# Shaping a minibinder's interface with the protease Prp

A methionine projects from a helix of the ribosomal processing cysteine protease Prp from Eubacteriales, and three phenylalanines of a 91-residue minibinder gather around it. The binder's first two helices cover much of the surrounding surface, while its C-terminal tail reaches toward the target's strands. All structures and outcomes described here are computed, and none has been tested experimentally.

Target sequence: MTKITYTEGGVIFSGHADNPIVCHAISAISQMVANYVADNNWGSVLLADGYLEIRDVNEKYCGNDLFKAMSKALEDIEEEYPGNVKIEYR

Starting binder sequence: SKDEKVLEKALEFFEEVLEKIEDEKQKKQFYLNFYVALLFIESFLEKYPKDDEEFKELKEKLKKYSKNFLKNIHGVSEEEIEKKAKNFRKV

Structure prediction before any mutation:
């Protein structure tokens, strides 16, 4: 199962979805966002095995169209694969 | 199937964000990130032991996206592409 935890200044992806297609879809979405955040110096990215954290995102970018689009896509995937993905809010 | 739909959700996300980016430098960076993400998915599907019409159609769609996006990343070095692709292997 992939846990997706929304935090004050970002989001944490941890674990692996049992369905490898779901796992790759989440990895593609999450890492594309992380790369974009890093490329534009909007915040910090911590990447490790089975772990991706986007943190310290400047508040003026929080809730922008990128993060809104990401949230919508991840919610749609959770709805279709509730045993593979769990979204949490901290 | 459900599985094809989940990968299409990733593509829909990328398209939605792309349409909203107005700055040309940011748009070019987004194309590069999208291209690397497409290569990641294509590499997975090539090794996936499923060969039916649904996945064939998805593979063709991904190739079309890759070809189109390659035109938008003109002037990007192979080293930069490889560096971003390496990050996709860590998750």
């Amino acid at each position: 199962m992939t846990k997706i935890t929304y935090t004050e200044g970002g989001v944490i992806f941890s674990g692996h979805a049992d369905n490898p297609i779901v796992c790759h879809a989440i990895s593609a979405i999450s890492q594309m966002v992380a790369n974009y955040v890093a490329d534009n110096n909007w915040g910090s990215v911590l990447l490790a095995d089975g772990y991706l954290e986007i943190r310290d995102v400047n508040e003026k970018y929080c809730g922008n169209d990128l993060f809104k689009a990401m949230s919508k896509a991840l919610e749609d995937i959770e709805e279709e694969y509730p045993g593979n993905v769990k979204i949490e809010y901290r | 199937s459900k599985d094809e739909k989940v990968l299409e959700k990733a593509l829909e996300f990328f398209e939605e964000v792309l349409e909203k980016i107005e700055d040309e430098k940011q748009k070019k960076q987004f194309y590069l990130n999208f291209y690397v993400a497409l290569l990641f998915i294509e590499s997975f599907l090539e090794k996936y032991p499923k060969d039916d019409e649904e996945f064939k159609e998805l593979k063709e769609k991904l190739k079309k996206y890759s070809k189109n996006f390659l035109k938008n990343i003109h002037g990007v070095s192979e080293e930069e592409i490889e560096k971003k692709a390496k990050n996709f292997r860590k998750v």

Each step mutates the binder and is compared with the running best, initially the starting design.

## The first helix and the tail

The first step, L7->R, replaces a helix 1 leucine that rests against target I21 and A25. Predicted affinity is far lower, and the mutation is dropped. The arginine keeps I21 but loses A25, and binder K2 loses its hydrogen bonds to target E80 and Y81. A charged group probably suits this nonpolar patch poorly.

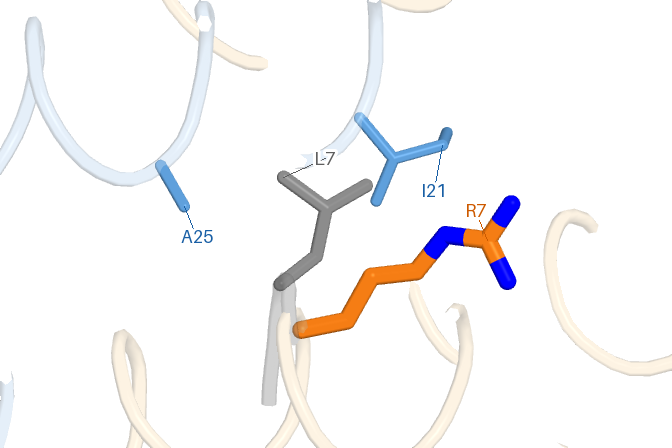
L7->R beside target I21 and A25, with the old side chain gray, the new one orange and target residues blue. Only one of the repeated predictions is pictured each time, with dashes for its possible hydrogen bonds; a bond that most other predictions lack is treated as absent in the text.

R89->I and V91->L alter the tail, where R89 has no stable partner and V91 touches target Q31 and L52. The pair is predicted to strengthen binding and is carried forward. I89 meets target L47, and its backbone hydrogen-bonds to S27 and Q31. L91 lies against target F13, G50 and L52, with backbone hydrogen bonds to T2, S27 and A17. The nonpolar side chains may seat the tail so that its backbone can bond, though neither can be credited alone.

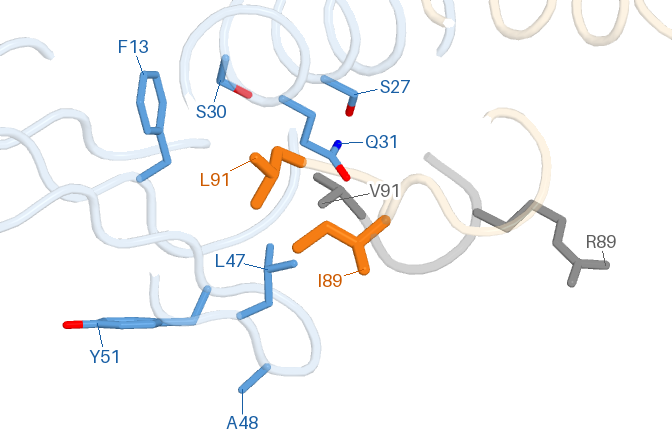
R89->I and V91->L near target F13, S27, Q31 and L47, with the old binder laid onto the new pose.

## The second helix opposite target Y36

N33->Y replaces an asparagine that touches target M32 and N35 and hydrogen-bonds to D39. The result is a better predicted binder and becomes the running best. Tyrosine preserves those interactions and adds packing against target Y36 and D39, so its larger surface plausibly explains the gain, even though binder F14 loses its contacts.

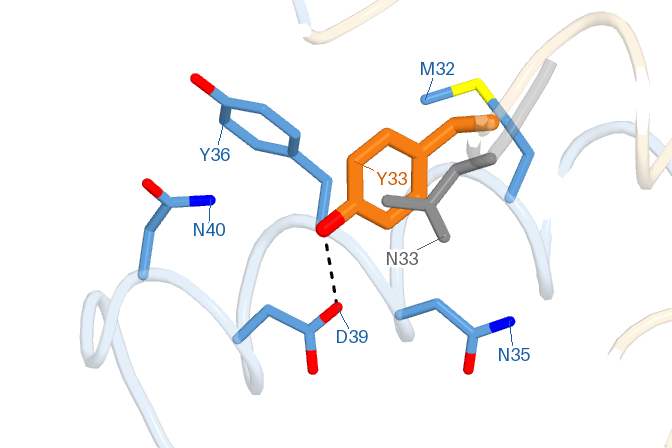
N33->Y with target M32, N35, Y36, D39 and N40.

Y33->L then exchanges that tyrosine, which spans target M32, N35, Y36 and D39, for an aliphatic residue. The mutation is predicted to be harmless but brings no gain, so tyrosine stays. Leucine retains all these partners except D39. Since asparagine also bonds to D39, packing that reaches Y36 seems more important than the hydrogen bond.

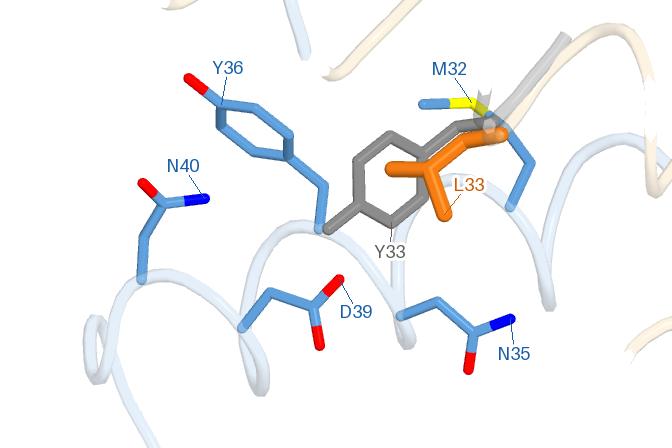
Y33->L with target M32, N35, Y36, D39 and N40.

## The paired helices and the adjoining tail

The next step combines V6->I, I41->N and I89->M. V6 sits among target I21, V22, I77 and Y81, I41 touches target A28, and I89 holds the tail against target S27, Q31 and L47. Binding is predicted to weaken greatly, and the set is discarded. The binder cannot be placed reliably, so no new contacts can explain the loss. Crowding at position 6 and a buried amide at 41 are both possible causes.

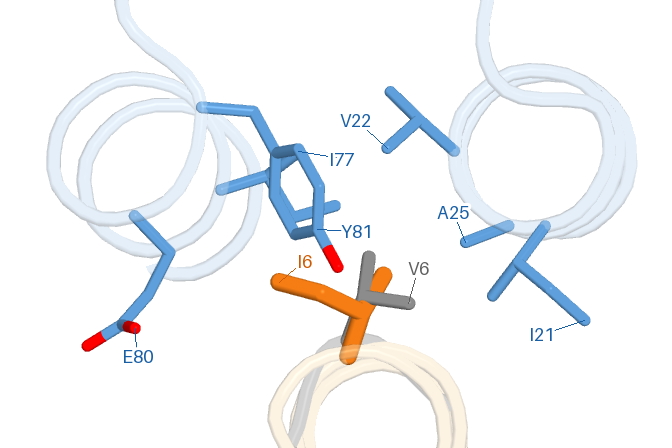
V6->I with target I21, V22, I77 and Y81.

A10->K and L91->P change an alanine touching target I29 and the terminal leucine lodged against target F13, G50, Y51 and L52. This is a much poorer predicted binder, and the running best stands. K10 still touches I29, but P91 shifts to target C23, H24 and S27 and loses the leucine's backbone hydrogen bonds. Proline's missing amide hydrogen could be responsible, as could lysine's charge in nonpolar surroundings.

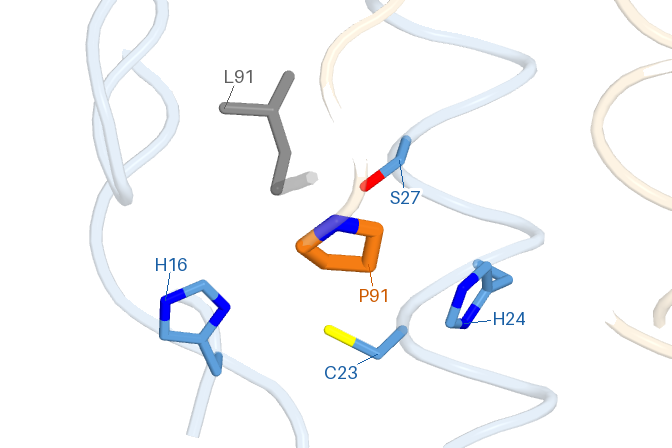
L91->P near target H16, C23, H24 and S27, with the old binder laid onto the new pose.

K20->F, Q26->I and F40->Q come together. K20 touches target D65, Q26 hydrogen-bonds to target Y36, and F40 covers target H24, S27 and A28. Predicted affinity falls sharply, and none is kept. F20 adds target L66 and I26 rests on Y36 without the hydrogen bond, while Q40 only grazes H24. Losing the ring at position 40 is a likely cause, although the step does not isolate it.

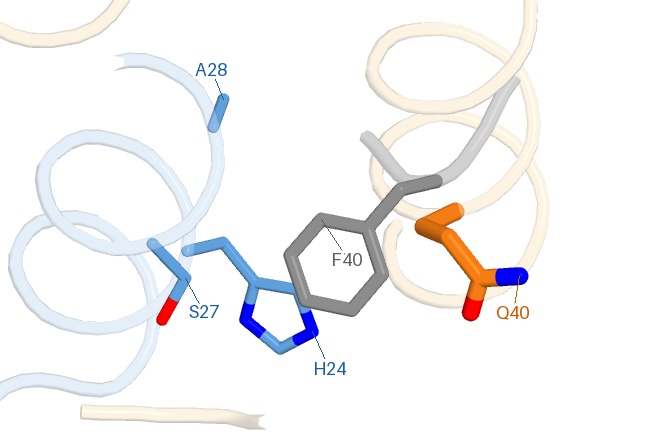
F40->Q with target H24, S27 and A28.

I89->V shortens the tail residue that lies on target L47 and bonds through its backbone to S27 and Q31. Predicted binding is essentially unchanged, and isoleucine remains. Valine makes the same contacts, suggesting that the extra carbon contributes little.

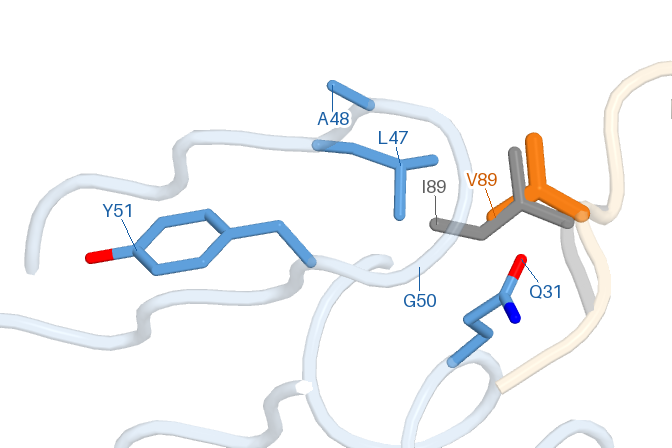
I89->V with target Q31, L47, A48, G50 and Y51.

F13->M and F40->S remove two rings. Binder F13 is surrounded by target I29, M32, V33, L66, A69 and M70, while F40 covers target H24, S27 and A28. The pair is predicted to be very harmful and is set aside. M13 gains target A73 but loses M32, V33 and L66, and S40 is left with hydrogen bonds to H24. Both sites give up packing, so either may drive the loss.

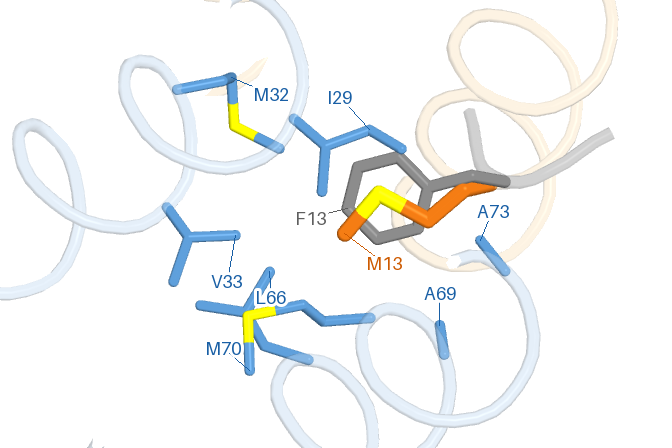
F13->M among target I29, M32, V33, L66, A69, M70 and A73.

A10->L, K20->T and F88->Y follow. A10 touches target I29, K20 meets target D65, and F88 lies against target A28 and Q31. Predicted affinity is higher, and all three enter the running best. L10 reaches A28 as well as I29, whereas T20 and Y88 keep their predecessors' partners. Fuller nonpolar packing at position 10 is a reasonable explanation, but the individual contributions are unresolved.

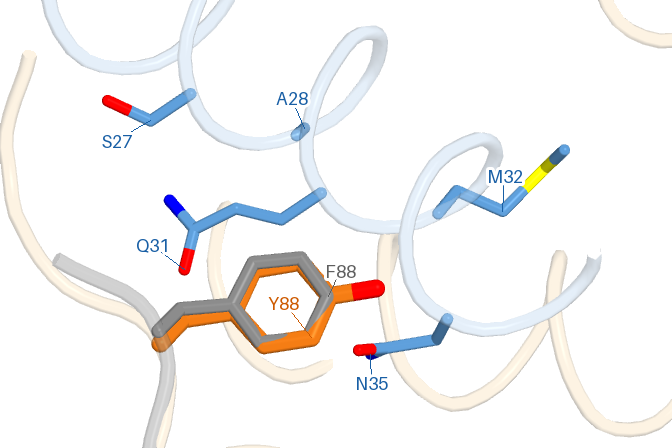
F88->Y with target S27, A28, Q31, M32 and N35.

## The centre of the interface and its surroundings

A37->D replaces a helix 2 alanine that only brushes target A28 and M32. It is predicted to weaken binding severely and is rejected. Aspartate contacts A28, while binder Q29 loses its hydrogen bond to target Y36. The probable cost is that of stripping water from a carboxylate beside nonpolar residues.

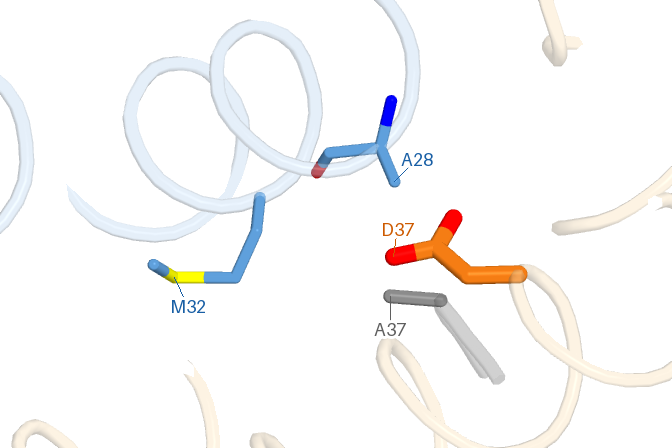
A37->D with target A28 and M32.

F69->V alters a helix 3 residue with no lasting target contact. The change is predicted to be neutral and is not adopted. Valine likewise makes no stable contact, consistent with a position outside the interface.

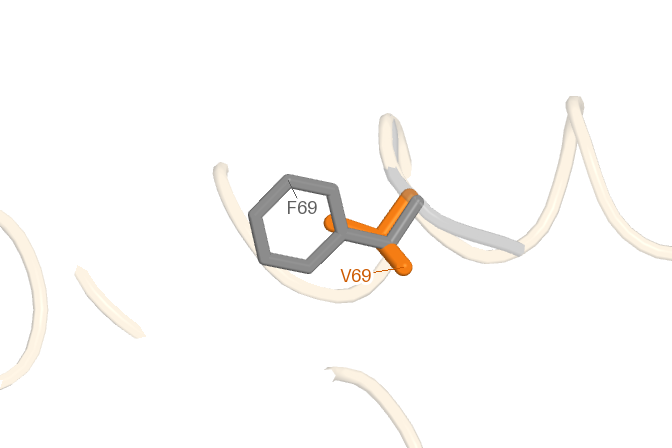
F69->V, with no target residue close enough to be drawn.

V17->A trims a valine touching target L66 and is paired with A37->D, at the alanine beside target A28 and M32. The design is a far poorer predicted binder, leaving the running best in place. Binder A17 only skims target L66 and A69, and D37 again meets A28. Because the aspartate alone produces a large loss, the effect of V17->A remains unknown.

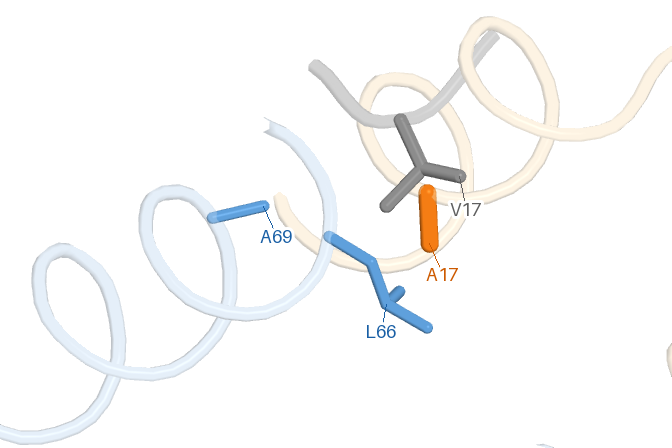
V17->A with target L66 and A69.

K5->R changes a helix 1 lysine that lies against target E80. Predicted affinity stays about level, and lysine is retained. Arginine forms a salt bridge with E80, but competition from water may leave such a pairing little net value.

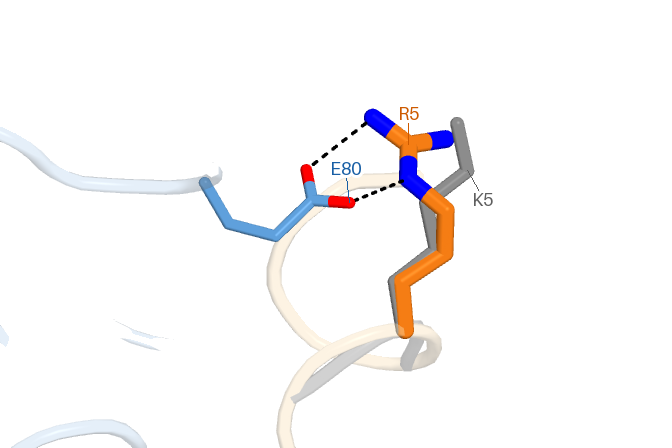
K5->R with target E80.

F30->M replaces a helix 2 ring that bridges target M32, Y36 and L66. The mutation is predicted to be strongly harmful, so phenylalanine stays. Methionine keeps M32 and Y36 but loses L66, and binder Q29 no longer bonds to Y36. A flexible chain apparently cannot fill this space as the broad, rigid ring does.

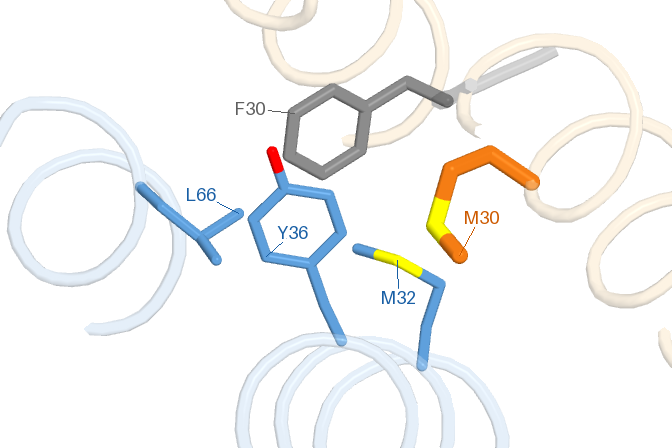
F30->M with target M32, Y36 and L66.

Another step combines F30->M, at the ring touching target M32, Y36 and L66, with P49->Y and K64->E, at loop and helix 3 positions lacking stable target partners. Predicted affinity is much lower, and the combination is dropped. M30 again misses L66, and neither Y49 nor E64 engages the target, so the methionine probably accounts for the loss.

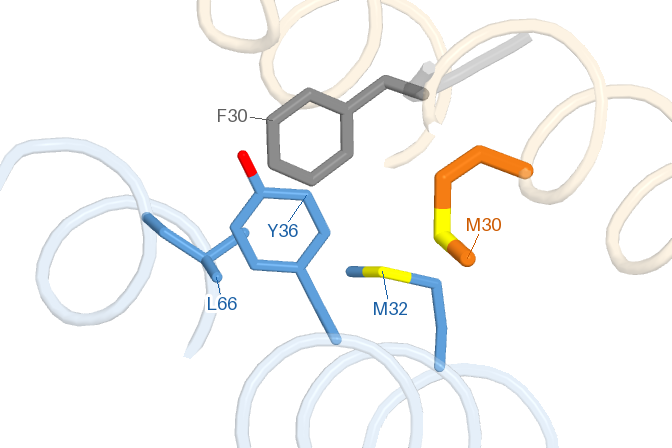
F30->M in the combined step, with target M32, Y36 and L66.

## The interface as a whole

The best design overall carries A10->L, K20->T, N33->Y, F88->Y, R89->I and V91->L. It is a far better predicted binder than the start, and its interface is modelled with confidence.

Final binder sequence: SKDEKVLEKLLEFFEEVLETIEDEKQKKQFYLYFYVALLFIESFLEKYPKDDEEFKELKEKLKKYSKNFLKNIHGVSEEEIEKKAKNYIKL

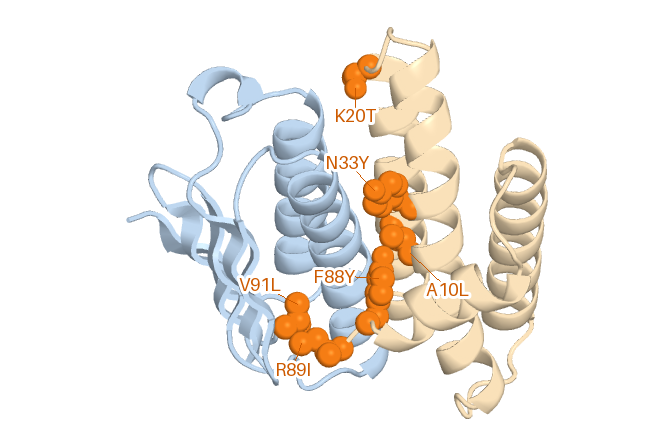
The final complex, with the target pale blue, the binder pale orange and side chains that differ from the start as orange spheres.

The predictions favor broad nonpolar coverage of the target's helices. Single mutations support leucine at binder position 7, phenylalanine at 30, and tyrosine or leucine at 33, the latter two positions facing target M32 and Y36. Combined mutations suggest, less directly, keeping valine at 6, leucine at 10 and phenylalanines at 13 and 40. In the tail, the favored arrangement has isoleucine or valine at 89 and leucine at 91, with the backbone free to hydrogen-bond to target T2, S27 and Q31.

The clearest things to avoid are charges at binder positions 7 and 37 and loss of the ring at 30. Lysine at 10, polar residues at 40 or 41 and proline at 91 are also suspect, although each appears only alongside other mutations. An added salt bridge to target E80 brings no evident predicted benefit, so close nonpolar packing deserves priority.